Mutating a minibinder against a Duganella lactea HTH protein

Our target is the HTH hxlR-type domain-containing protein from Duganella lactea.

Target sequence: MARNILSDRLRKLVDAGVLQMQMASDGTSYQEYVLTAQGESLFPVMVALRQWGERHLFAKGERHSVLVDRNTGKAIPQMRPHAVDGAVLPAGRTEVRKVR

Starting binder sequence: DDDEELISELARIYLTQSPERASTILELIGLVEREESDLSDEEFRERLEDIFEAALERAEENGADDDFADDYKWIVRIVSNEELAEALYDAILN

Folding the sequences together gives this model.
Amino acid sequence: MARNILSDRLRKLVDAGVLQMQMASDGTSYQEYVLTAQGESLFPVMVALRQWGERHLFAKGERHSVLVDRNTGKAIPQMRPHAVDGAVLPAGRTEVRKVR
Amino acid sequence: DDDEELISELARIYLTQSPERASTILELIGLVEREESDLSDEEFRERLEDIFEAALERAEENGADDDFADDYKWIVRIVSNEELAEALYDAILN
Repeated sequence: MARNILSDRLRKLVDAGVLQMQMASDGTSYQEYVLTAQGESLFPVMVALRQWGERHLFAKGERHSVLVDRNTGKAIPQMRPHAVDGAVLPAGRTEVRKVR
Repeated sequence: DDDEELISELARIYLTQSPERASTILELIGLVEREESDLSDEEFRERLEDIFEAALERAEENGADDDFADDYKWIVRIVSNEELAEALYDAILN
């Protein structure tokens, strides 16, 4: 049976620590699911994915949204990793190392 | 039905969350939906796009700002690719 399918998927997100459950603020008995601090920390990841998707996943001329700074109305600058000195860090200057 | 329950919950998210928080929650839900679906990438994309669009329309009918227009499209494209969605699911939720 499909009983509690929606509840089950939201429970998975709660169990993963990215959502938390709270009572609806509109006076109904509905539950609301909101981002935790861990879930909020995903925002830079979402911006990078969005910027990649905006560049690569739409046909020429296809309508889509853009994420902007609320105060200026301007699009978010391209997300890039930086070295300690602030310079853009290209992939070729990175490597994975074991933690010893 | 199952789609109606999802549409209702997504509409509440559109009504209660800021646009960027709504987008994050929608993507997380999309990753879970993809993980549990045996539809092809194309079939999943079509189903999820219809659901997100219906949810946005319902939210707009109930007072949501129309600034959300087309926001779901990039999300649907990312989560509908089974291999990409699995990698994101593993990295974020596993």

The structures, and every verdict on whether a mutation strengthens, weakens or preserves binding, are computed rather than measured.

We begin with I29A, in the binder's helix 2, where the isoleucine rests against target L10. This mutant is predicted to bind more weakly. The alanine only grazes target L10 and L13, so a methyl group is probably too short to fill the space beside these leucines. The starting design remains our parent sequence, the one we build on.

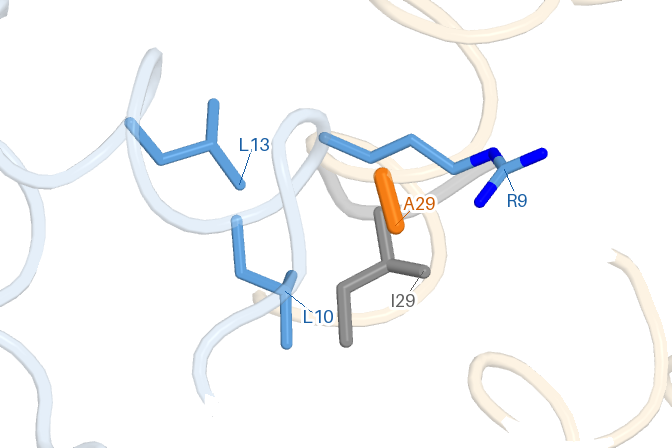
I29A beside target R9, L10 and L13, with the old side chain in gray, the new one in orange and target residues in blue. In every panel, a dashed line is a polar contact in that particular model; a bond that most other predictions lack is treated as absent in the text.

Next comes E20Q/T24F/L93V. In helix 2, binder E20 touches target F43, and T24 touches target L35 and M46; in helix 5, L93 lies against target L13, A16 and V18. The combination ranks worse. Binder F24 adds target L42, but binder L28 loses it, Q20 has no stable partner, and V93 hardly reaches its patch. Crowding by the ring or the shorter side chain at 93 could be responsible.

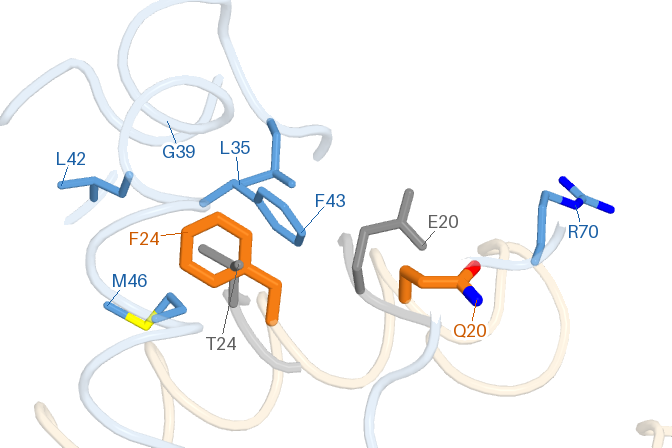
T24F and E20Q with target L35, L42, F43 and M46.

D2E/I78L/L93G spreads its mutations across the binder. D2 in helix 1 touches target A2, I78 in helix 4 touches target L49 and L57, and L93 covers target L13, A16 and V18. The predicted effect is negative. E2 shifts to target I5, L78 trades target L57 for W52, and G93 lets go of the target. I suspect the glycine, which leaves a nonpolar patch uncovered, though it is not tested alone.

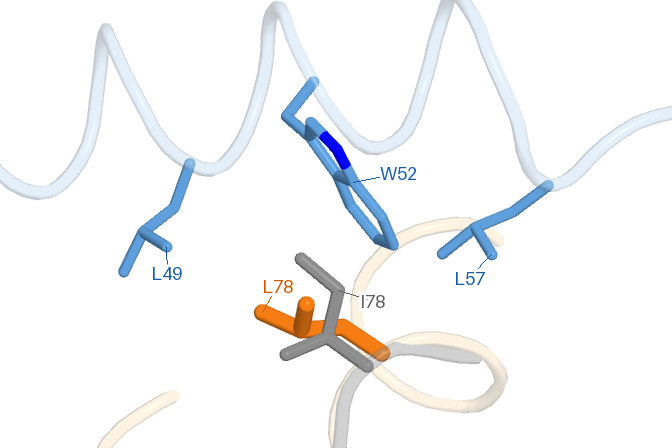
I78L with target L49, W52 and L57.

Now consider R12H, in helix 1, where the arginine forms salt bridges with target D26 and E32. This mutant is predicted to bind more tightly and becomes the parent sequence. The histidine lies against target Y30 and hydrogen bonds to the backbone of target Q31. Along the same helix, binder L6 now meets target R9, while binder E9 gains a hydrogen bond to target S7 and a salt bridge to R9. Exposed salt bridges are often worth little, and the compact ring may let the whole helix settle better.

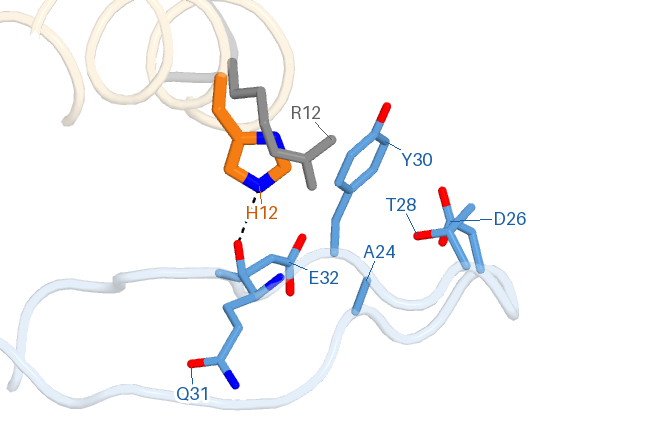
R12H with target D26, Y30, Q31 and E32.

On that background we have D70E/Y89A/L93Q. Binder D70, in a loop, touches target H64; in helix 5, Y89 has no lasting target contact and L93 touches target L13 and V18. The mutant ranks far worse. No reliable bound arrangement emerges, so we have no new contacts to read. A polar glutamine may suit the nonpolar patch poorly, and losing the tyrosine might loosen the binder's own fold.

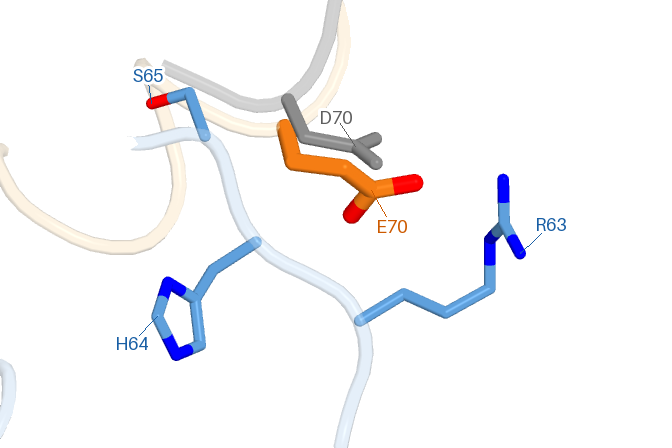
D70E with target R63, H64 and S65.

In T16L/E20Q/L93Q, the original T16 in helix 1 just brushes target E32, E20 rests on target F43, and L93 on target L13 and V18. Binding is predicted to be much weaker. L16 leans on target E32 and Q20 keeps F43, but Q93 only skims target K12 and A16, and binder L6 and E9 lose their links to target S7 and R9. Both large drops so far share L93Q, which points toward the glutamine without proving the case.

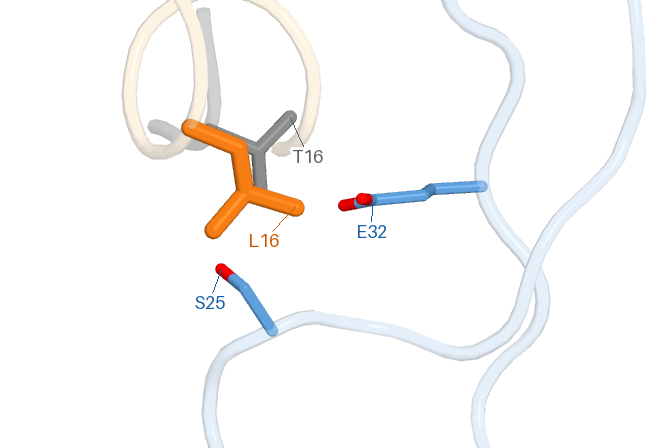
T16L with target S25 and E32.

What about L6A/E33M/L93F? Binder L6 lies along target R9, E33 in helix 2 forms a salt bridge with the same arginine, and L93 meets target L13 and V18. Together these mutations are expected to hurt. A6 loses contact, M33 touches R9 without balancing its charge, and binder E9 loses its salt bridge too. F93 reaches target L13 and A16 but misses V18. The cost could lie around the arginine, in the fit of the ring, or both.

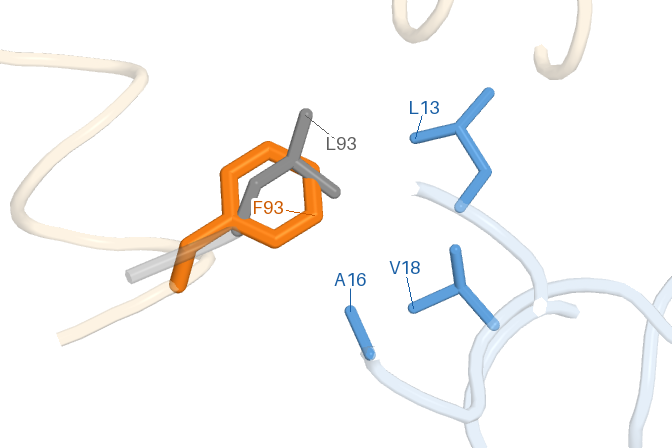
L93F with target L13, A16 and V18.

V32A changes a helix 2 valine that sits against target R9 and L13. The mutation is predicted to be harmful. Alanine keeps R9 but no longer reaches L13, and binder L6 and E9 lose their links to target S7 and R9. In this parent sequence, the valine's bulk seems to support the surrounding contacts.

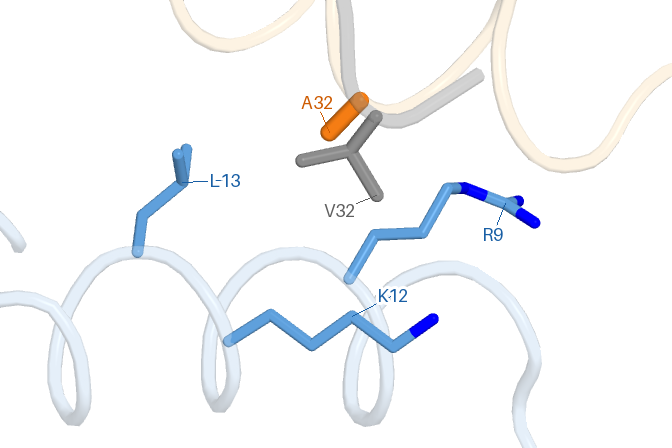
V32A with target R9, K12 and L13.

S23E/T24I/E36S lies entirely in helix 2. Binder S23 scarcely reaches target R50, T24 touches target L35 and M46, and E36 forms a salt bridge with target K12. This mutant ranks better, and all three mutations join R12H in the parent sequence. E23 makes a salt bridge with R50, and I24 nestles among target L35, L42, F43 and M46, while S36 gives up K12. Isoleucine keeps threonine's branched shape but is larger and nonpolar, which plausibly suits that pocket, although we cannot divide the credit from this mutant alone.

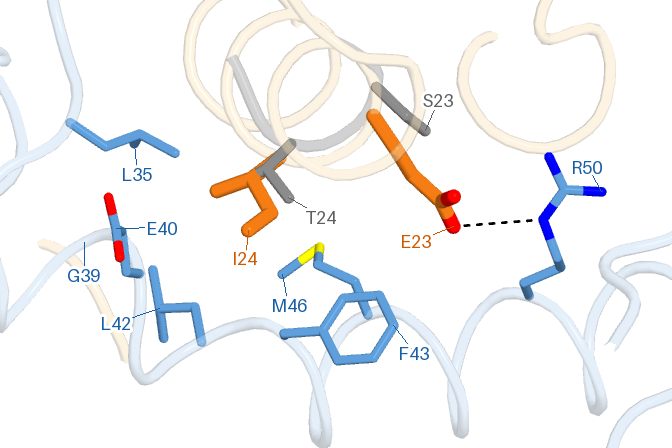
T24I and S23E with target L35, L42, F43, M46 and R50.

Take E9Y/R21Q/E23Y next. Binder E9 engages target S7, R9 and L10; R21 in helix 2 touches target L35 and pairs with target E40; and E23 pairs with target R50. The mutant is predicted to bind more weakly. Y9 contacts target L6, L10 and Y33, and Q21 keeps L35 and hydrogen bonds to E40, but Y23 finds no steady partner. Each mutation removes a salt bridge, and the new packing apparently does not make up the difference.

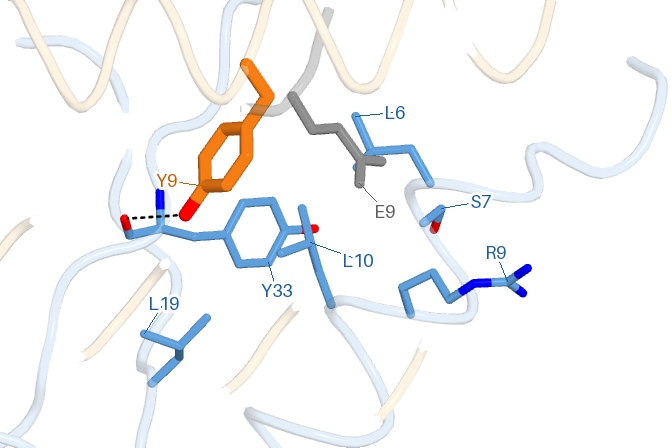
E9Y with target L6, S7, R9, L10 and Y33.

E23Q alone replaces the glutamate paired with target R50 by a neutral side chain of similar size. Its predicted effect is negative. Glutamine still hydrogen bonds to R50, but binder I24 loses target L42 and binder W74 loses target L49. Because the shape changes so little, the likely lesson is that the negative charge itself matters here.

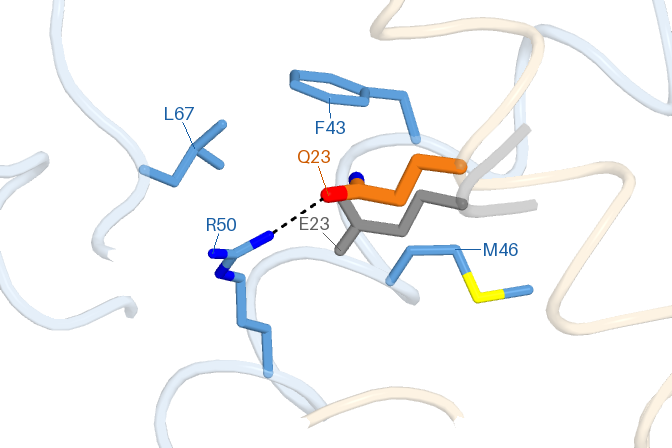
E23Q with target F43, M46 and R50.

We return to V32A, now in the parent sequence carrying E23, I24 and S36, where the valine still touches target R9 and L13. The mutant ranks worse. Alanine again loses L13, and binder E9 loses its hydrogen bond to target S7. The changes elsewhere in helix 2 do not appear to compensate for the smaller side chain.

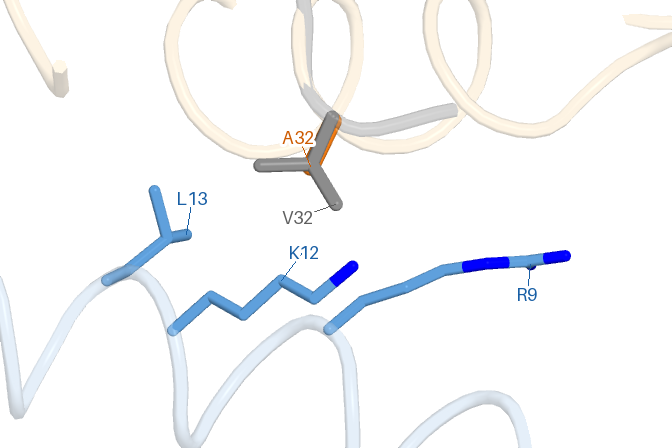
V32A in the updated parent sequence, with target R9, K12 and L13.

E27F, also in helix 2, replaces a glutamate that lies against target M46. It is predicted to be helpful, and we carry it into the parent sequence. The phenylalanine touches both target M46 and L49. A carboxylate pays to shed water beside a nonpolar surface, so the benefit probably comes from putting a hydrophobic side chain in its place.

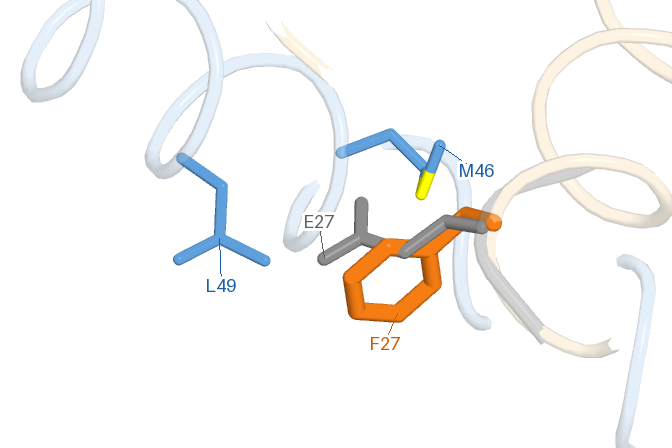
E27F with target M46 and L49.

D2E/V32A/I78L combines mutations we have already met. In the current parent sequence, D2 grazes target R9, V32 touches target R9 and L13, and I78 touches target W52 and L57. The combination is predicted to be harmless, ranking about the same, and is not carried forward. E2 still only grazes R9 and A32 again loses L13, while L78 adds target L49. That extra packing might offset the alanine, or the parent with F27 might tolerate it better; the contacts do not settle which.

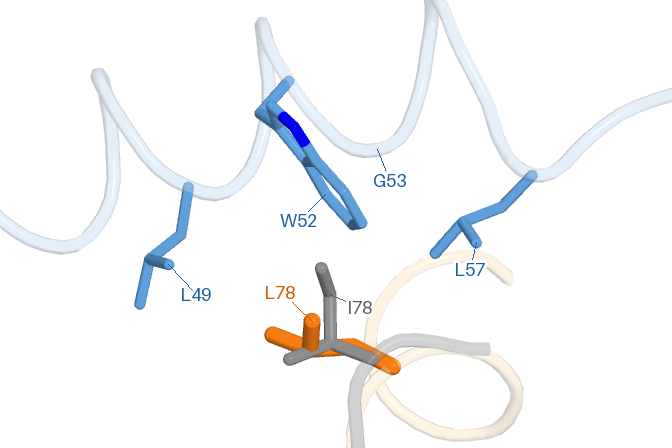
I78L with target L49, W52, G53 and L57.

R77D takes us to helix 4. The arginine lies across target L57 and F58, hydrogen bonds to the L57 backbone and forms a salt bridge with target E62. This mutation is expected to hurt. Aspartate retains only F58, and binder K73 loses its own contact with that ring. The new side chain is presumably too short, cannot donate the hydrogen bond, and carries the same charge as E62.

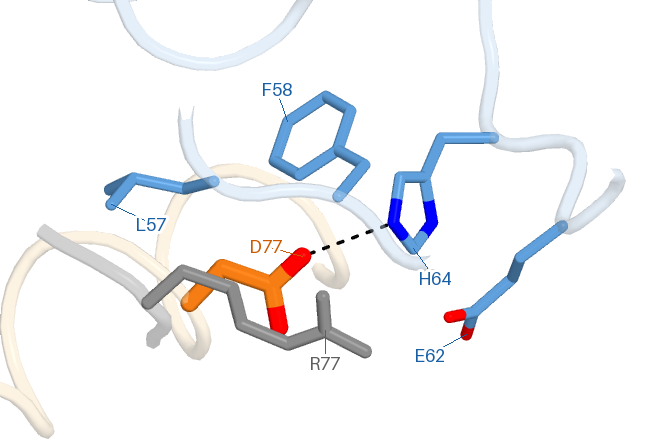
R77D with target L57, F58 and E62.

F27V exchanges the helix 2 ring that touches target M46 and L49 for a small branched side chain. Predicted binding is essentially unchanged, and the parent sequence keeps F27. Valine touches only M46, which suggests that being nonpolar at this position matters more than being aromatic or reaching L49.

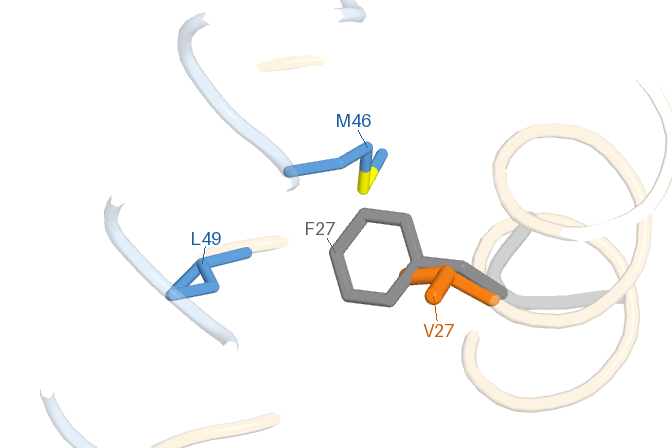
F27V with target M46 and L49.

The best design overall therefore carries R12H/S23E/T24I/E27F/E36S. It ranks far better than the starting design, and its interface is predicted with confidence.

Final binder sequence: DDDEELISELAHIYLTQSPERAEIILFLIGLVERESSDLSDEEFRERLEDIFEAALERAEENGADDDFADDYKWIVRIVSNEELAEALYDAILN

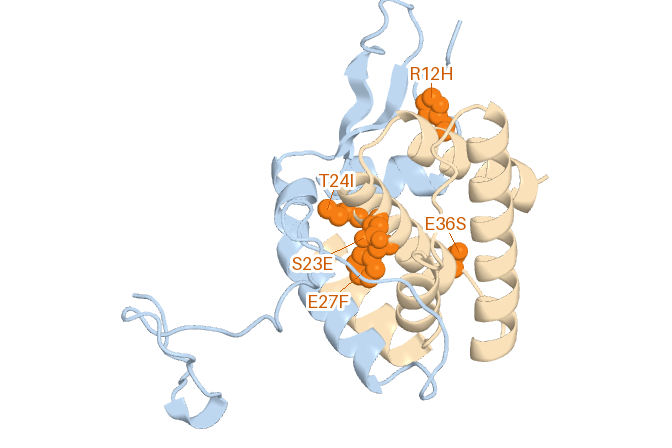
The whole final complex, with the target in pale blue, the binder in pale orange and side chains that differ from the start as orange spheres.

So what does this target want from a binder? The predictions favor a hydrophobic face on helix 2. Binder I24 sits among target L35, L42, F43 and M46, and either phenylalanine or valine at 27 covers M46. Binder I25, L28, I29 and V32 extend that face across target L10, L13, V18 and L19. Beside it, binder W74 and I78 cover the region around target L49, W52 and L57, and leucine at 93 fits target L13, A16 and V18.

Around this core, the predictions favor matched charges: glutamate at 23 for target R50, arginine at 77 for target E62 and the L57 backbone, and, on less direct evidence, glutamates at 9 and 33 for target R9 and arginine at 21 for target E40. At binder position 12, they prefer histidine to arginine. They argue against glutamate at 27, neutralizing 23, aspartate at 77, and alanine at 29 or, on its own, at 32. Replacing binder L93 also looks risky, especially with glutamine, although those replacements always come with other mutations.